Client: The target is a CN hydrolase domain-containing protein from Pentapetalae: MAGAHSVRVAVAQMTSINDLAANFATCSRLVKEAASAGAKLLCFPENFSYVGDKDADNIKIAEPLDGPIMQGYCSLARESSMWLSLGGFQEKGSDDARLCNTHVLLDDAGNIRSTYRKIHL

The starting nanobody, numbered sequentially along the chain, is: EVQLVESGGGLVQAGGSLGLSCSASGLDISKHFVGWYRQAPGKQREFVARILFEDFAIYADTVKGRFTISRDNAKNTVYLQMNSLKPEDTAVYYCSSLRTAKDFYWGQGTLVTVSS

Predicted starting complex, target first:
Amino acid sequence: MAGAHSVRVAVAQMTSINDLAANFATCSRLVKEAASAGAKLLCFPENFSYVGDKDADNIKIAEPLDGPIMQGYCSLARESSMWLSLGGFQEKGSDDARLCNTHVLLDDAGNIRSTYRKIHL
Amino acid sequence: EVQLVESGGGLVQAGGSLGLSCSASGLDISKHFVGWYRQAPGKQREFVARILFEDFAIYADTVKGRFTISRDNAKNTVYLQMNSLKPEDTAVYYCSSLRTAKDFYWGQGTLVTVSS
Repeated sequence: MAGAHSVRVAVAQMTSINDLAANFATCSRLVKEAASAGAKLLCFPENFSYVGDKDADNIKIAEPLDGPIMQGYCSLARESSMWLSLGGFQEKGSDDARLCNTHVLLDDAGNIRSTYRKIHL
Repeated sequence: EVQLVESGGGLVQAGGSLGLSCSASGLDISKHFVGWYRQAPGKQREFVARILFEDFAIYADTVKGRFTISRDNAKNTVYLQMNSLKPEDTAVYYCSSLRTAKDFYWGQGTLVTVSS
């Protein structure tokens, strides 16, 4: 008789602030805590990496998906052997005046496995 | 007033080594993403290395294994040790500091020339 297996999923409870470095430190701590609890997937909320005072702030710090901010989260997933669901990343759009709100799924080797760019109207 | 002042640039032979430093004033580098970018003549500025958290550092693929970023928080100084230098590493190297949209600073740059 085959046994049942389950995959533990955790949800990050965090309040993102207007501080990229502090938010990354918070995310790092939550990944460590989730891994210690036996989770294999950790889900982060919208704006997990940064919340500006206004839209222009978010555009100014926005980076492409292959930029150093995302590279940091990819490394975090790999180092912890954890799948990360990144609820809404501040992705640089097609020009410097545009911003995409992009969901990113990272696997436990630090690879981007899927993206969903929320539509601007 | 915030200032980032790079030093250590110069002329070096291919295969050689060079250490850059960036002295910060008016901010606490332990609270920022601190790093290095570079710009070769006629090219866009590109990412080199960044410290994200304590000793968690990331590197551009083109420099990984050859360059090492570090910092001394007591001296408020960021370093870039560059080994196994190649002619394509020739660029103006800029220190950067990022925390918020309003706390995004650049240094004046220091020129590194790698001769073949």

Consultant: Every structure here, and every gain, loss or tie, is computed rather than measured.

Client: Is binding lost with R to L at position 50 and R to I at position 99?

Consultant: Yes, predicted binding declines sharply. In the template, our starting design, R50 in CDR2 forms a salt bridge with target E63, and R99 in CDR3 forms one with target D19. The variant has no reliable pose, plausibly because hydrocarbon side chains cannot pair with those acids.

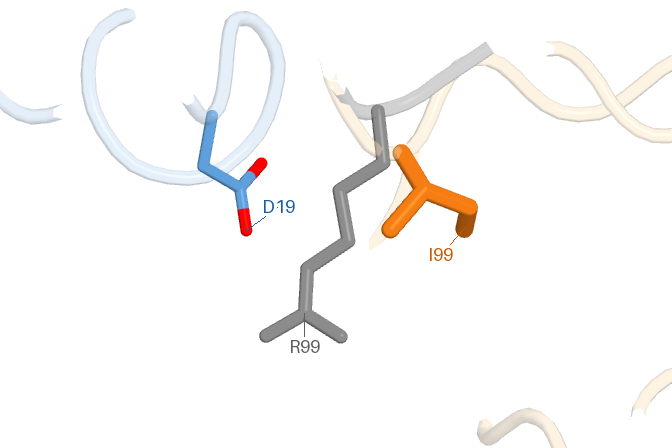
R to I at position 99 near target D19, with the old side chain gray, the new one orange and target residues blue. Only one of the repeated predictions is pictured each time, with dashes for its possible hydrogen bonds; a bond that most other predictions lack is treated as absent in the text.

Client: If we introduce R to Y at position 99 and A to Q at position 101, should we expect improvement?

Consultant: No, expect a steep decline, with no dependable placement on the target. Tyrosine lacks the charge for target D19. A101 in CDR3 nestles against target D57 and K60, its backbone hydrogen-bonding to target Y50 and K60, so glutamine may be too large. Either substitution could be responsible.

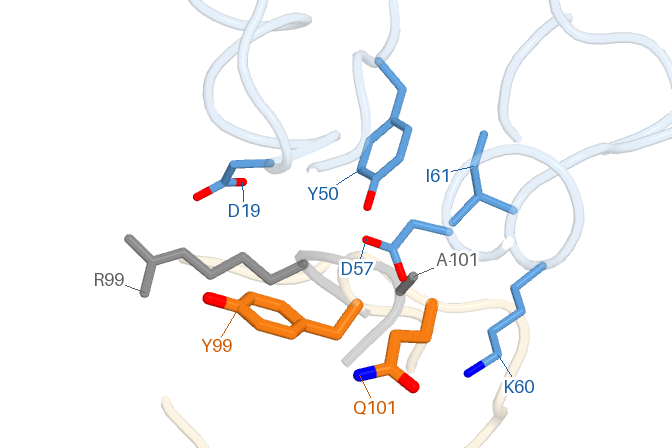
The substitutions at 99 and 101 near target D19, Y50, D57 and K60.

Client: Would swapping the template for a variant with F to V at position 56 and L to Y at position 98 improve our hit?

Consultant: No, a major predicted setback. F56 in CDR2 rests on target F24 and S75, and L98 in CDR3 on target L20. Shrinking one could cost contact and enlarging the other could crowd it, but the variant's pose is too uncertain to tell.

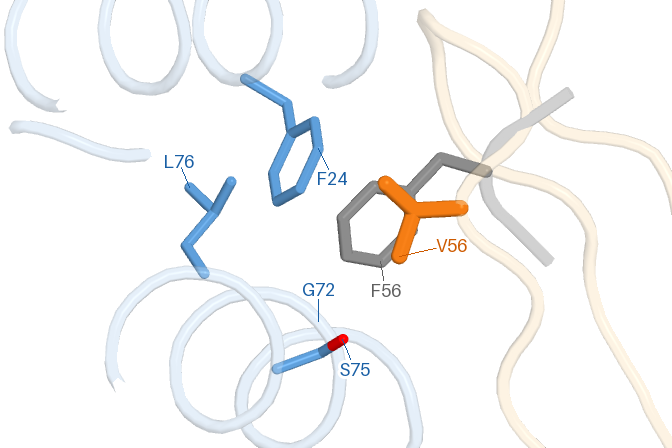
F to V at position 56 near target F24 and S75.

Client: Is binding lost with F to N at position 33?

Consultant: Yes, modelled binding falls heavily, and no convincing pose remains. F33 in CDR1 covers a hydrophobic helical patch formed by target L20, A21 and F24. Small, polar asparagine is probably a poor substitute for that ring.

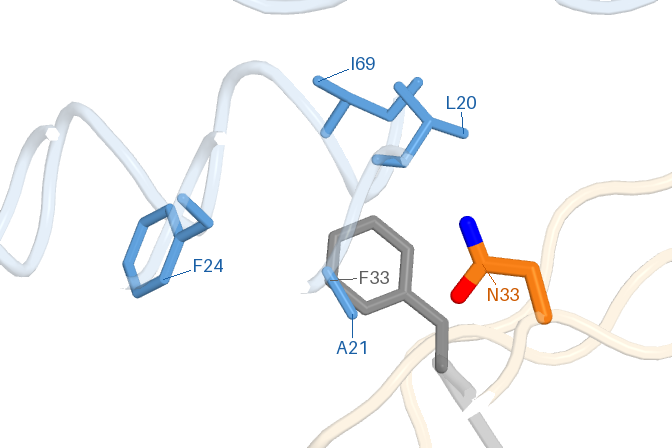
F to N at position 33 near target L20, A21 and F24.

Client: Should we expect improvement from Y to K at position 59 and R to L at position 99?

Consultant: No, expect a large decline and an unresolved pose. Y59 in CDR2 hydrogen-bonds to target Q71 through its backbone, which lysine could also do. I therefore suspect the missing charge opposite target D19, though the pairing prevents proof.

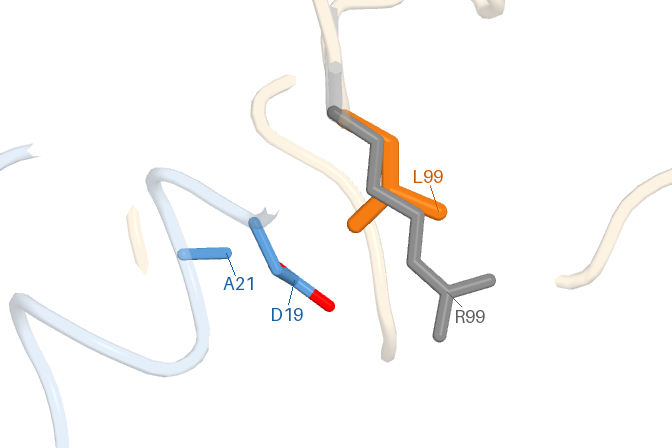
R to L at position 99 near target D19 and A21.

Client: Would a variant with L to I at position 98 and K to Y at position 102 improve our hit?

Consultant: No, a predicted setback. I98 keeps leucine's contact with target L20. In CDR3, K102 only grazes target D53, whereas Y102 packs against and hydrogen-bonds to target D57. However, binder T100 loses contact with target N18, so the new bond may come with a less favorable loop position.

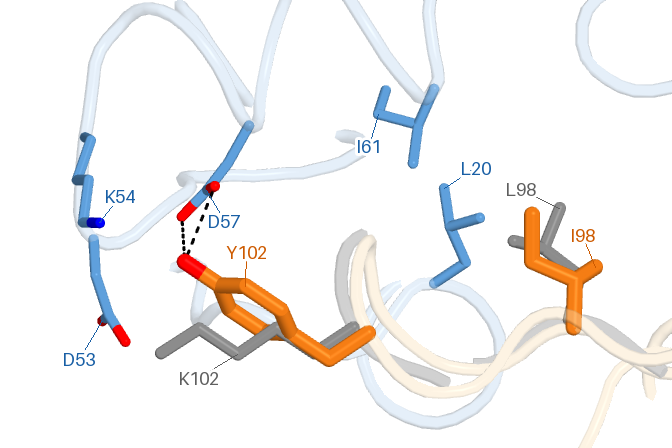
The substitutions at 98 and 102 near target L20, D53 and D57.

Client: Is binding lost with F to L at position 33?

Consultant: Yes, predicted binding drops steeply, leaving no trustworthy pose. Leucine is hydrophobic too, so that property alone seems insufficient. Target L20, A21 and F24 apparently need the breadth and flatness of the ring.

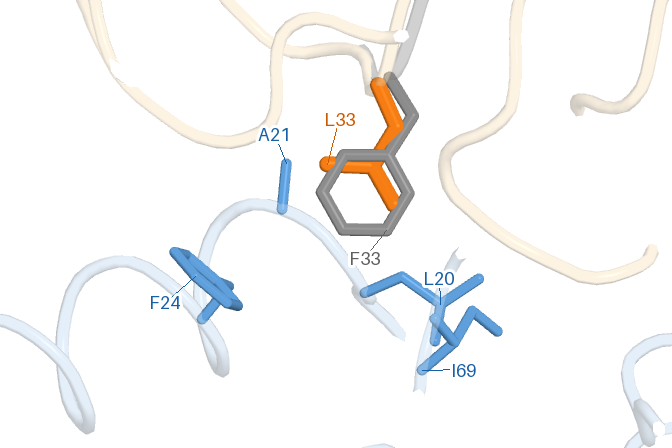
F to L at position 33 near target L20, A21 and F24.

Client: If we introduce I to M at position 58 and L to F at position 98, should the binder improve?

Consultant: No, expect a severe decline, without a settled pose. I58 in CDR2 lies against target P68 and Q71, and methionine is longer and more flexible. An aromatic ring at 98 may also crowd target L20, but neither effect is isolated.

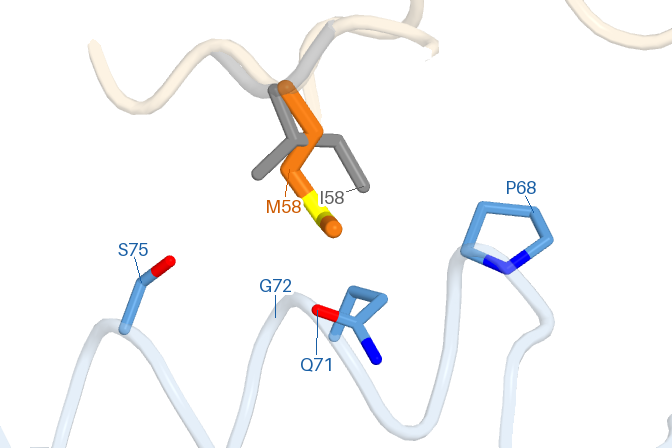
I to M at position 58 near target P68 and Q71.

Client: Would swapping in F to S at position 33 and R to K at position 50 improve our hit?

Consultant: No, a large computed setback, with no credible pose. Serine removes the ring from the hydrophobic patch, which fits the earlier losses at 33. Lysine keeps a charge for target E63 but has less reach than arginine, and its own effect is unknown.

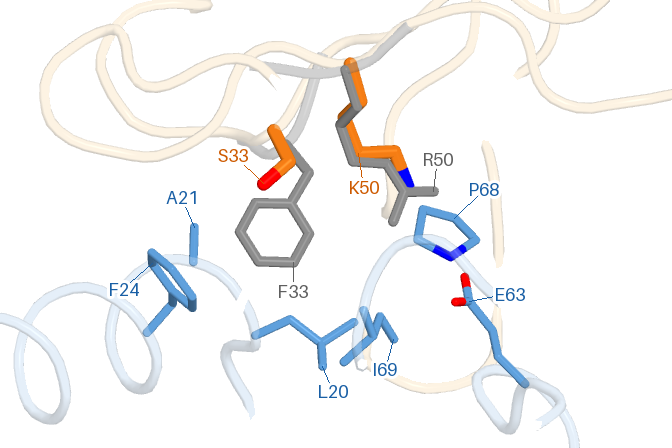
The substitutions at 33 and 50, laid onto the template's pose, near target L20, F24 and E63.

Client: Is binding lost with F to Y at position 33 and F to W at position 104?

Consultant: Yes, predicted binding declines. Y33 retains the contacts with target L20, A21 and F24 and adds a hydrogen bond to the L20 backbone. F104 in CDR3 has no steady contact, and W104 merely brushes target K60 and I61. These contacts do not explain the decline.

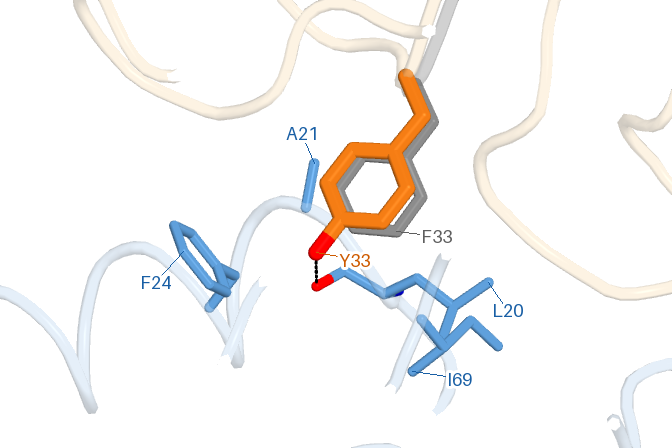
F to Y at position 33 near target L20, A21 and F24.

Client: Should we expect improvement from F to V at position 56 and I to V at position 58?

Consultant: Yes, a large improvement is expected, and this variant becomes the template. V56 keeps target F24 but gives up S75, while V58 still meets target P68 and Q71. Smaller side chains may let CDR2 sit more comfortably, though I cannot divide the credit. This also casts suspicion on Y98 in the earlier variant containing V56.

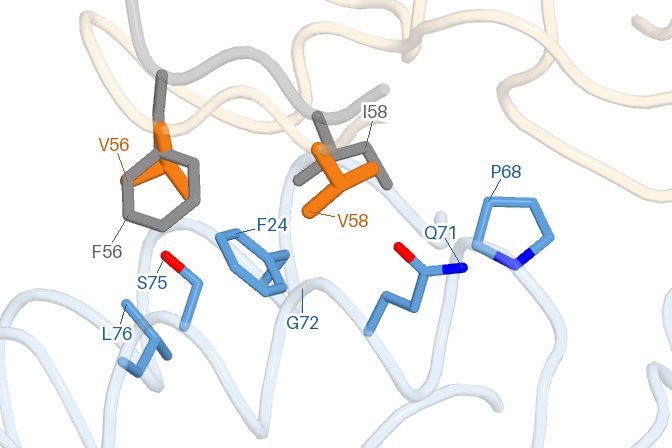
The substitutions at 56 and 58 near target F24, P68, Q71 and S75.

Client: Would a variant with L to I at position 52 and F to H at position 53 improve our hit?

Consultant: No, it is predicted to be a lateral change, so the template stays. In CDR2, I52 touches target F24 as leucine does. H53 keeps phenylalanine's contacts with target F24 and A25 but not S28. Binder V56 also loses its contact with target F24.

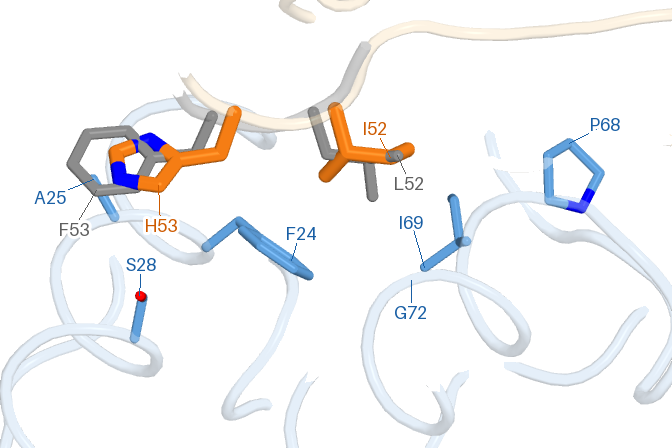
The substitutions at 52 and 53 near target F24, A25 and S28.

Client: Is binding lost with F to H at position 53 alone?

Consultant: No, predicted binding is gained, and H53 joins the template. It again meets target F24 and A25 without S28. A smaller, more polar ring may suit this spot, although the contacts do not establish why. The comparison suggests that I52 cancels the benefit, perhaps by disturbing V56.

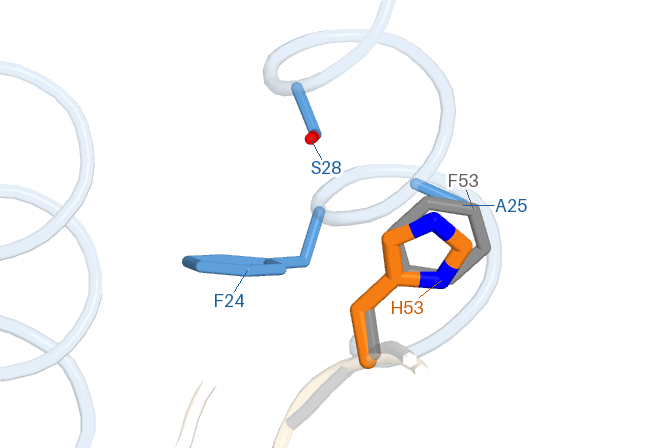
F to H at position 53 near target F24, A25 and S28.

Client: If we introduce Y to D at position 59, should we expect improvement?

Consultant: No, expect no meaningful change, so Y59 stays. In the current template it barely reaches target Q71, and the same holds for aspartate. This side chain seems to contribute little.

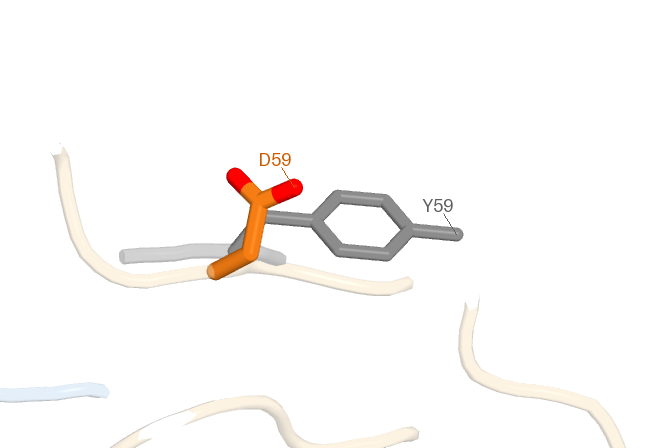
Y to D at position 59, with no target residue close enough to draw.

Client: Would swapping in F to H at position 33 and V to T at position 56 improve our hit?

Consultant: No, a major predicted setback, and the pose becomes uncertain. Both substitutions put polar atoms where hydrophobic side chains meet target F24. Given the other results at 33, histidine is a likely cause, but threonine may contribute.

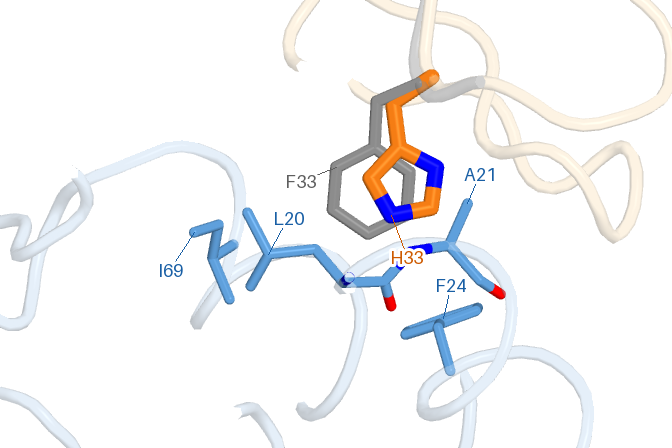
F to H at position 33, laid onto the template's pose, near target L20, A21 and F24.

Client: Is binding lost with D to T at position 55 and T to S at position 100?

Consultant: No, modelled binding is gained, and both substitutions enter the template. Position 55 in CDR2 makes no steady contact either way. S100 in CDR3 keeps target N18 and adds target Y50, while binder L52 loses contact with target G72. Dropping a methyl group may let CDR3 settle closer, though removing the charge at 55 could also matter.

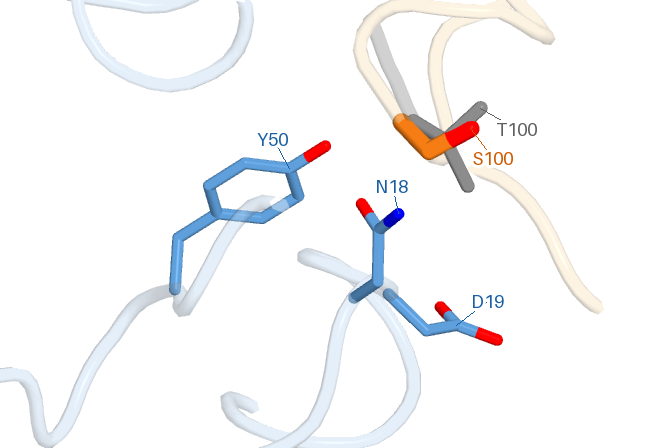
T to S at position 100 near target N18, D19 and Y50.

Client: Should we expect improvement from L to D at position 52 and H to N at position 53?

Consultant: No, expect a large decline. D52 still touches target F24, but puts a charge against a hydrophobic ring. N53 trades target F24 and A25 for contact with A21 and a hydrogen bond to its backbone, and binder R50 gains one to the target P68 backbone. Those bonds apparently cannot repay the poorer hydrophobic packing.

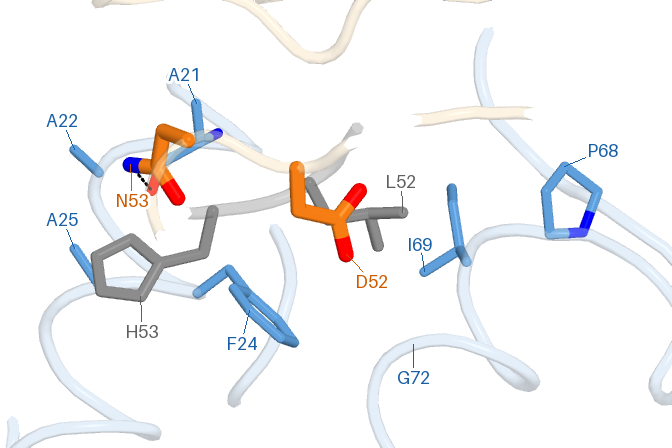
The substitutions at 52 and 53 near target A21, F24, A25 and P68.

Client: Which design comes out best?

Consultant: The template carrying H53, T55, V56, V58 and S100, which has a confidently modelled interface and is predicted to be far better than the start: EVQLVESGGGLVQAGGSLGLSCSASGLDISKHFVGWYRQAPGKQREFVARILHETVAVYADTVKGRFTISRDNAKNTVYLQMNSLKPEDTAVYYCSSLRSAKDFYWGQGTLVTVSS

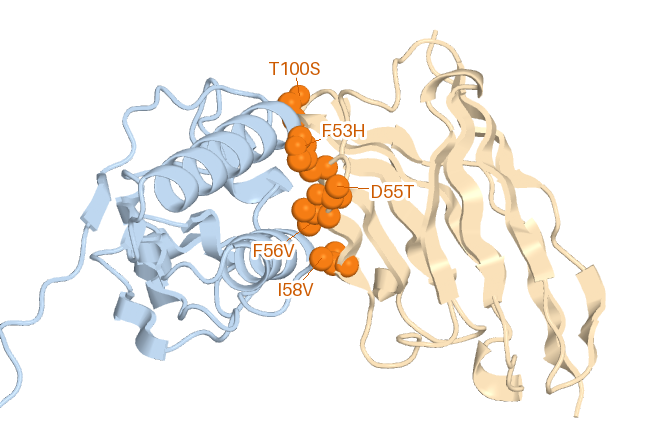
The final complex, with the target pale blue, the binder pale orange and side chains that differ from the start as orange spheres.

Client: What does this target want from a binder?

Consultant: The predictions favor phenylalanine at 33 over target L20, A21 and F24, with L52, H53 and V56 also gathered around target F24. Compact V58 and framework F47 cover target P68. They favor keeping positive charges opposite the target's acids: R50 with E63, R99 with D19, and K102 with D53. In CDR3, they support leucine at 98 against target L20 and small residues at 100 and 101, where the backbone bonds to target Y50 and K60.

They argue most directly against replacing F33. On weaker evidence from paired substitutions, avoid uncharged residues at 50 or 99, aromatics at 98, and isoleucine or aspartate at 52. Extra hydrogen bonds are no guarantee of better predicted binding, and the computed gains all come with slightly or substantially smaller side chains at the interface.